Reading a nanobody's interface with a ferredoxin domain

The starting design is a nanobody that sits against a short helix and the neighboring loops of its target, a 2Fe-2S ferredoxin-type domain-containing protein from a Gammaproteobacteria bacterium. Every structure and binding outcome here is computed, and none has been measured.

Target: MPRVIFKYSDRGSLECEVRPGETVLDAALDNAAPGIIGQCGGAATCLTCHCHVISWQGQLPAVEALEAEVLEYVYGQANDSRLACQIRVDATLSEIVVRPASRQI

Starting nanobody: EVQLVESGGGLVQTGDSLRLSCAASGSTFILSLMAWFRQAPGKQRELVARVNLFGGRKYADFAKVRFTISRDTAKQTVYLQMSSLRPEDTAVYYCAVQDADDWYWGQGTQVTVSS

Modelled complex:
Amino acid sequence: MPRVIFKYSDRGSLECEVRPGETVLDAALDNAAPGIIGQCGGAATCLTCHCHVISWQGQLPAVEALEAEVLEYVYGQANDSRLACQIRVDATLSEIVVRPASRQI
Amino acid sequence: EVQLVESGGGLVQTGDSLRLSCAASGSTFILSLMAWFRQAPGKQRELVARVNLFGGRKYADFAKVRFTISRDTAKQTVYLQMSSLRPEDTAVYYCAVQDADDWYWGQGTQVTVSS
């Protein structure tokens, strides 16, 4: 089972097993992870699922054009910024560790 | 602070239906996500279903056919219609909502399905 780990500076971490093909956003909402809202439901049209990728095992999906455009407007953008709804976990990405953005808007 | 009150649980027999309700109060915002989770004795809490503010829904695999989540935004209320209940559905069912980036939980309502 692929794993998504949410790391927090003030409350440790939350480890989630997810079904292959689900996203980091799915893991957050299915496990009630703090700090990720996902108002658009995964359509990559909102700014509320921003996270920082710390580490991974396997192949991290490339940033596609729509995601790249949205990332220009997220609060606290950094080189490790991704939208949680755009990162699918499966056999090629068996583990990912992210830190939800400290502020989504 | 968001406060949640669940109702509708109880003891039923295999094959019965139940409708759970959860009313939210205390938020000045429309809640971005409303959800039902459940926890059986000795097991981890698991998602049953969630619905976002645009009506998009997701169900756990065990719930896709037999359960329906809905929300009434005007009443800030989320419902779970459970049909064809089985003994393995026995659990405490929790209402959960996301207000901004925080999660709030109800106290839970027991659903017990006898064979």

Residues are numbered sequentially along each chain, without an antibody numbering scheme. The target's helix carries Asp26, Leu29 and Asp30, which the binder meets with CDR2, Leu33 of CDR1 and framework residues Phe37 and Leu47. CDR3 follows the target's loop from Ala32 to Ile37. All mutations are in the binder, and each variant is compared with the parent sequence, the best design up to that point.

What does p.Arg50Asn do in CDR2? Prediction: the variant binds far worse. Arg50 forms salt bridges with the target's Asp26 and Asp30 and rests against its Leu29. Short, neutral asparagine probably cannot replace that reach or charge, and no reliable binding pose emerges.

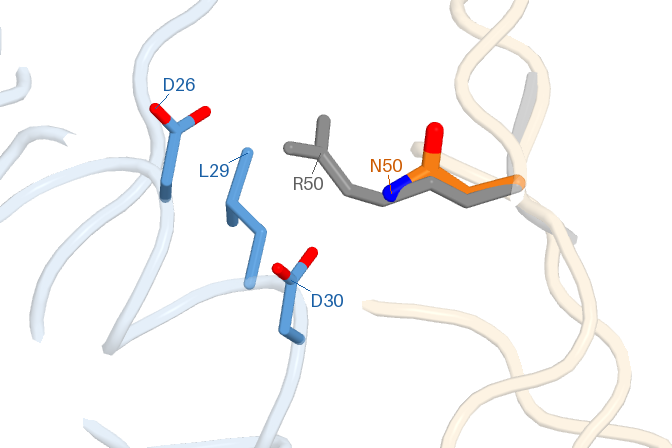
p.Arg50Asn overlaid on the parent pose near target Asp26, Leu29 and Asp30, with the old side chain gray, the new one orange and target residues blue. The close-ups each come from a single predicted structure, whose polar contacts are dashed; the text goes by what most predictions agree on, which may be fewer bonds.

How does p.Leu33Met + p.Lys58Gly fare? Prediction: the calculation strongly disfavors it. The variant has no convincing placement. In the parent, Leu33 touches target Leu29, while Lys58 in CDR2 pairs with target Glu22, Asp26 and Asp30. Removing that positive charge is the likelier cause, though the mutations are not separated.

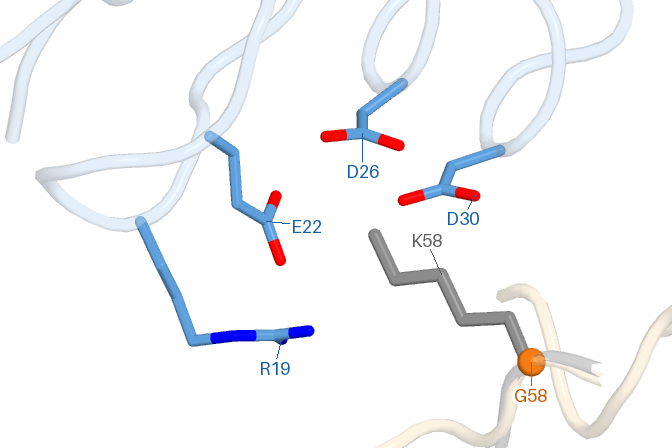
p.Lys58Gly overlaid on the parent pose near target Arg19, Glu22, Asp26 and Asp30.

What about p.Asp101Leu + p.Asp102Glu in CDR3? Prediction: it binds better, and becomes the parent sequence. Leu101 keeps the aspartate's backbone hydrogen bond to target Gly35 and its packing against Gly35 and Ile37. Position 102 makes no lasting contact before or after. Leucine may suit this nonpolar surface better than a charge does, and binder Lys58 no longer lies close to the like-charged target Arg19, but neither mutation can claim the gain alone.

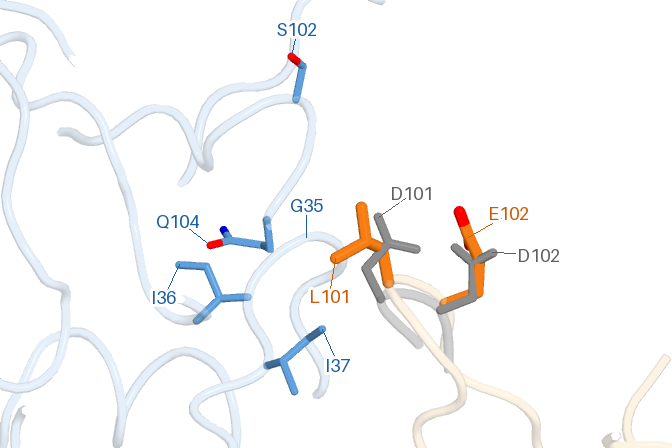
p.Asp101Leu + p.Asp102Glu with target Gly35, Ile37 and Gln104.

Where does p.Leu33Ala + p.Gln98Trp lead? Prediction: binding is much worse, with no dependable pose. Alanine shortens the side chain facing target Leu29, and tryptophan replaces a CDR3 glutamine that hydrogen-bonds to the backbone of target Ile36. Lost packing, a lost bond or crowding could each contribute.

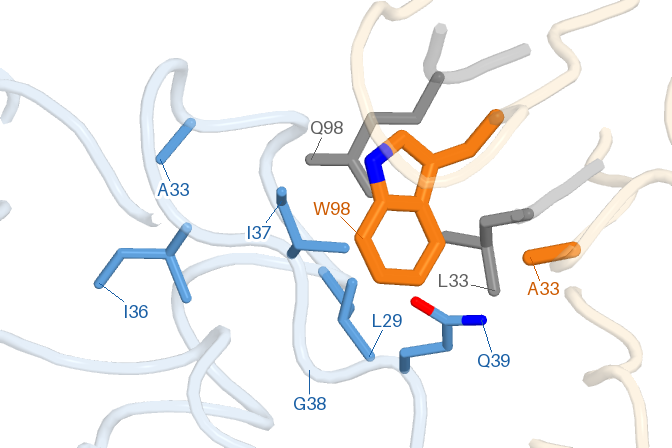
p.Leu33Ala + p.Gln98Trp with target Leu29, Ile36 and Ile37.

What follows from p.Phe54Gln + p.Trp103Arg? Prediction: the pair is disfavored. In CDR2, Phe54's packing against target Gln39 gives way to a glancing contact with Cys40. In CDR3, Arg103 keeps tryptophan's hydrogen bonds to the backbone of target Ala32 and Ala33 but no longer covers Leu29. Despite some new packing elsewhere, binder Lys58, Gln98 and Leu101 lose their bonds to Asp26, Ile36 and Gly35 respectively, suggesting a wider loosening.

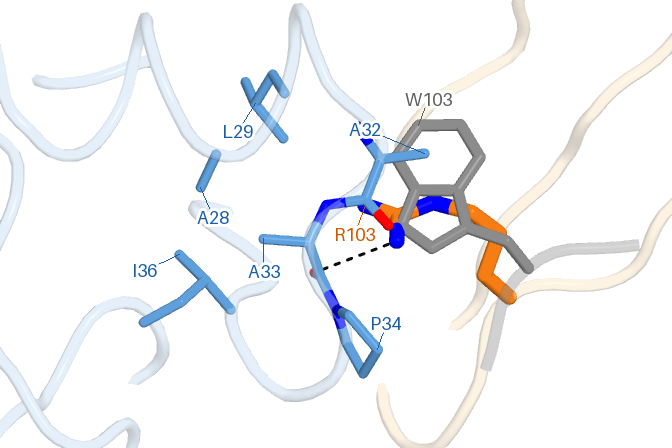
p.Trp103Arg with target Leu29, Ala32 and Ala33.

How does the calculation treat p.Arg50Lys + p.Ala100Gly? Prediction: it is heavily disfavored, and no trustworthy pose is found. Lysine keeps the charge but lacks arginine's broad guanidinium group, which may be needed to span target Asp26 and Asp30. Ala100 only grazes target Ile37, yet glycine could make CDR3 floppier, so the cause remains uncertain.

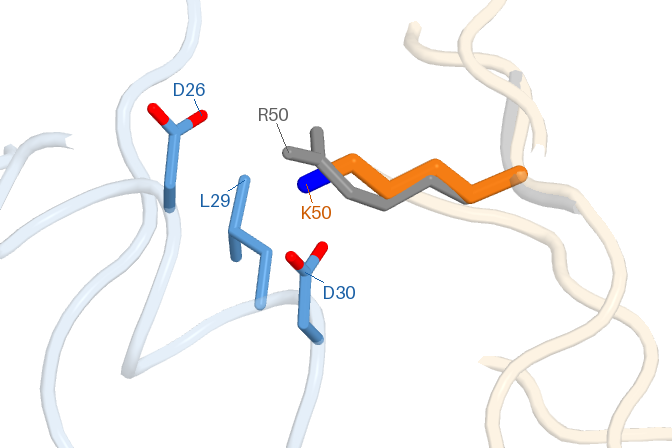
p.Arg50Lys overlaid on the parent pose near target Asp26, Leu29 and Asp30.

What does p.Leu33Ile + p.Asn52Asp bring? Prediction: binding is about the same, and the parent stays. Isoleucine rests on target Leu29 as leucine does. In CDR2, Asp52 gives up only a faint contact with target Gly41, so little changes at the interface.

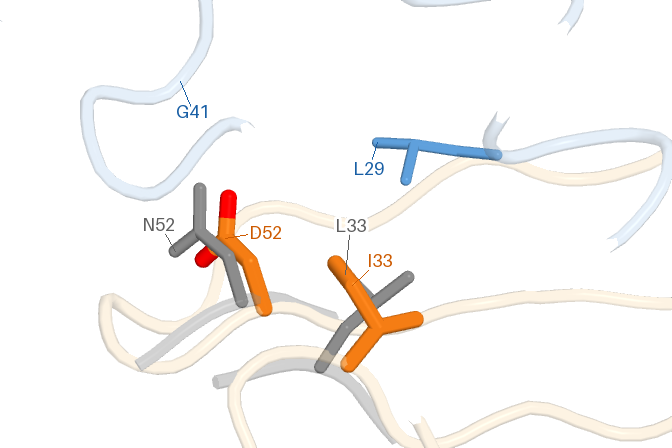
p.Leu33Ile + p.Asn52Asp with target Leu29 and Gly41.

And p.Lys58Tyr + p.Leu101Gln? Prediction: this variant binds far worse. Tyr58 merely brushes target Glu22 and Asp30, and the lysine's salt bridges are gone. Gln101 keeps leucine's contacts and adds hydrogen bonds to the backbone of target Gly35, Ala101 and Gln104. The extra bonds apparently cannot make up for the missing charge, although glutamine's own effect is unknown.

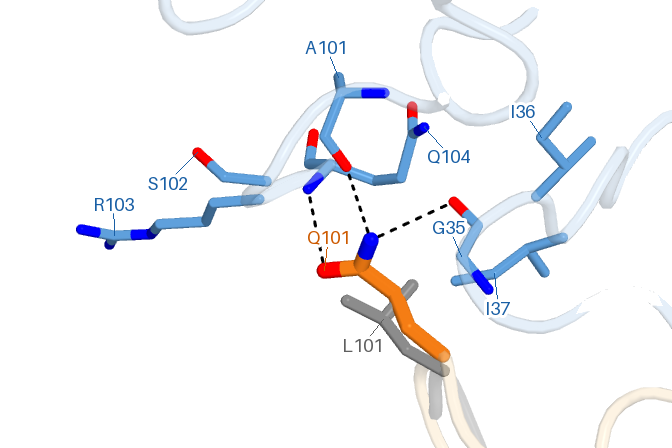
p.Leu101Gln with target Gly35, Ile37, Ala101 and Gln104.

What happens with p.Gln98Asn? Prediction: the calculation disfavors it. Asparagine offers the same amide on a side chain one carbon shorter, and the hydrogen bond to target Ile36 disappears. Binder Ala100 gains packing on target Ile37, but Leu101 loses its own on Gly35 and Ile37. Reach seems to matter here.

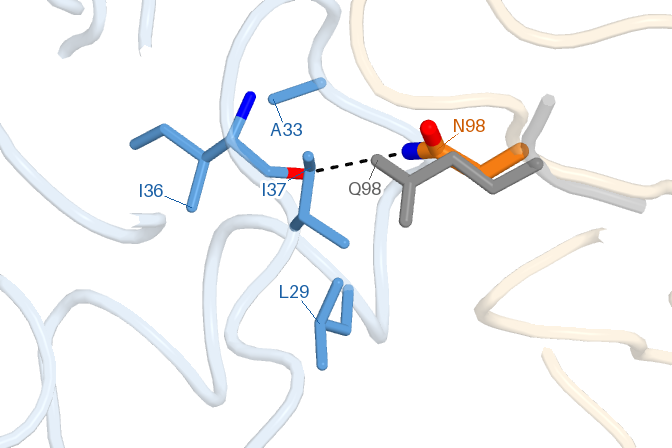
p.Gln98Asn with target Ala33, Ile36 and Ile37.

How does p.Phe54Gly compare? Prediction: there is no clear change, so it is not kept. Glycine abandons the packing on target Gln39, and binder Lys64 comes near the like-charged target Arg19. The ring appears dispensable, which points toward position 103 in the earlier p.Phe54Gln + p.Trp103Arg result.

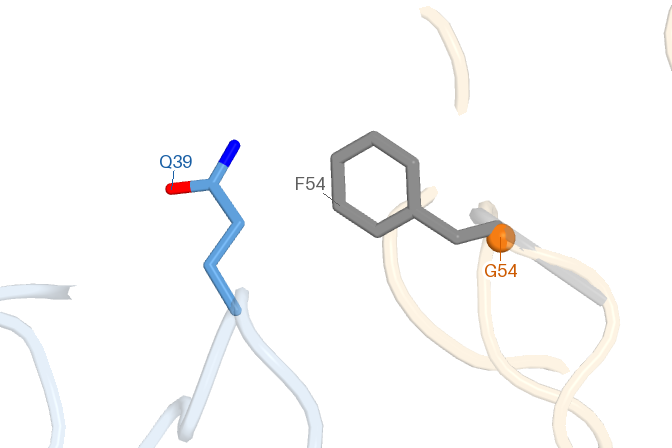
p.Phe54Gly with target Gln39.

What is the effect of p.Lys58Asn? Prediction: binding is much worse. Without the lysine that pairs with target Glu22, Asp26 and Asp30, the nanobody finds no credible pose. This lone mutation supports the idea that losing Lys58 also drives the earlier glycine and tyrosine results.

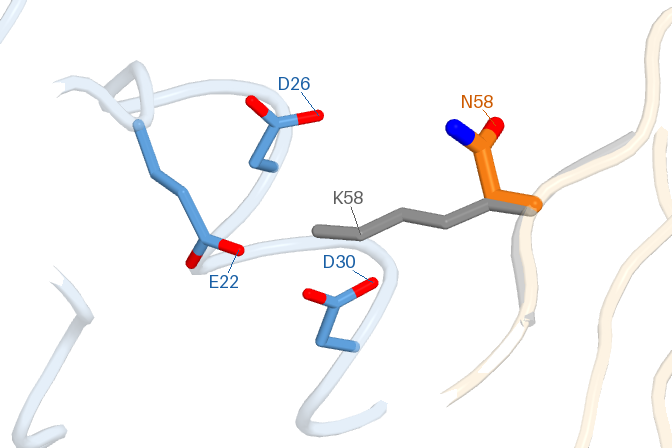
p.Lys58Asn overlaid on the parent pose near target Glu22, Asp26 and Asp30.

What does p.Ser32His do in CDR1? Prediction: the calculation is indifferent, and the parent stands. Serine scarcely reaches target Ile37, whereas histidine lies against both Ile37 and Gln39. The contacts do not explain why this brings no benefit.

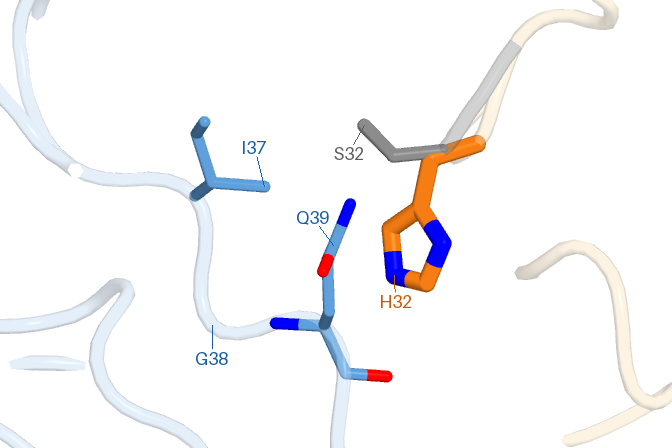
p.Ser32His with target Ile37 and Gln39.

How about p.Leu33Asp + p.Phe54Leu? Prediction: it binds about as well as the parent, which is retained. Asp33 still touches target Leu29, position 54 trades target Gln39 for Cys40, and binder Gln98 gains packing on Ile37. Position 33 apparently need not be hydrophobic.

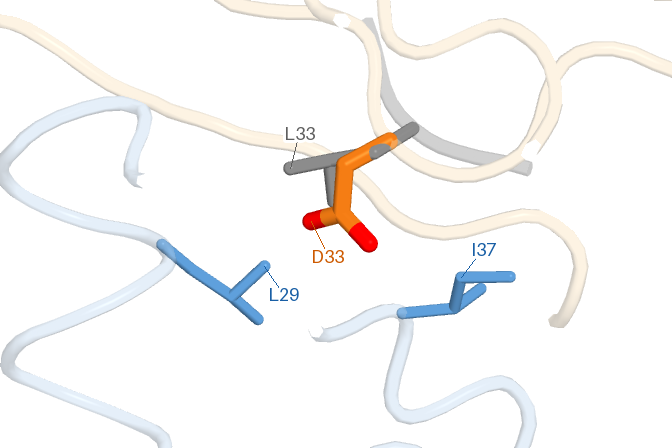
p.Leu33Asp with target Leu29 and Ile37.

What comes of p.Leu33Asn? Prediction: the calculation favors it, making it the new parent sequence. Asparagine preserves the contact with target Leu29 and adds a hydrogen bond to the backbone of Ile37, against which binder Gln98 now packs. Its amide can donate a hydrogen bond, unlike the leucine, isoleucine or aspartate side chains, which plausibly explains the gain.

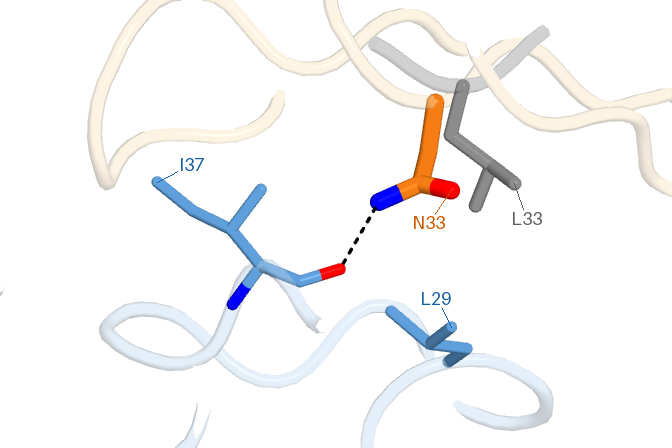
p.Leu33Asn with target Leu29 and Ile37.

What does p.Ala100Tyr do in CDR3? Prediction: the variant binds better and is carried forward. Where alanine hardly meets target Ile37, tyrosine packs against it and hydrogen-bonds to the backbone of target Gln104. A long aromatic side chain with a polar tip seems well suited to doing both.

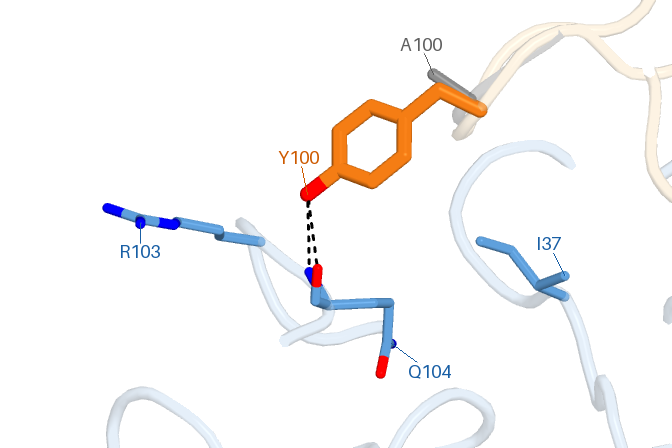
p.Ala100Tyr with target Ile37, Arg103 and Gln104.

How does p.Trp103Met fare? Prediction: it binds worse and is set aside. Methionine still touches target Ala32 but loses tryptophan's packing on Leu29 and its hydrogen bond to the backbone of Ala33. Binder Phe37 picks up target Asn31, evidently too little to compensate. Both this and the arginine variant lose Leu29, suggesting that the broad ring matters.

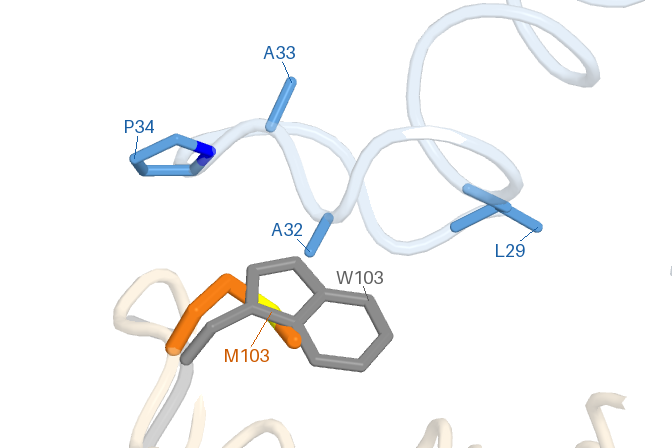
p.Trp103Met with target Leu29, Ala32 and Ala33.

The best design overall carries p.Leu33Asn + p.Ala100Tyr + p.Asp101Leu + p.Asp102Glu. It is predicted to bind far better than the start, with a confidently modelled interface in which binder Glu102 also forms a salt bridge with target Arg11.

Final nanobody: EVQLVESGGGLVQTGDSLRLSCAASGSTFILSNMAWFRQAPGKQRELVARVNLFGGRKYADFAKVRFTISRDTAKQTVYLQMSSLRPEDTAVYYCAVQDYLEWYWGQGTQVTVSS

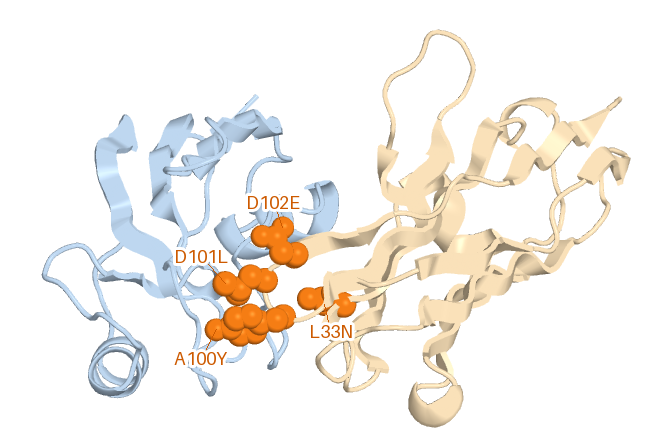
The whole final complex, with the target pale blue, the binder pale orange and side chains that differ from the start as orange spheres.

The predictions favor a binder that meets the target's acidic Glu22, Asp26 and Asp30 with long, positive side chains, here Arg50 and Lys58, and covers its Leu29 and Ala32 with tryptophan at 103. Along the target's loops, they favor packing combined with hydrogen bonds to backbone: asparagine at 33 for Ile37, glutamine at 98 for Ile36 and tyrosine at 100 for Gln104. Leucine at 101 and glutamate at 102 are favored as a pair, while binder positions 32, 52 and 54 look tolerant of the changes tried. The things to avoid are neutralizing 50 or 58, shortening 98, replacing the ring at 103 and assuming that extra contact alone improves predicted binding.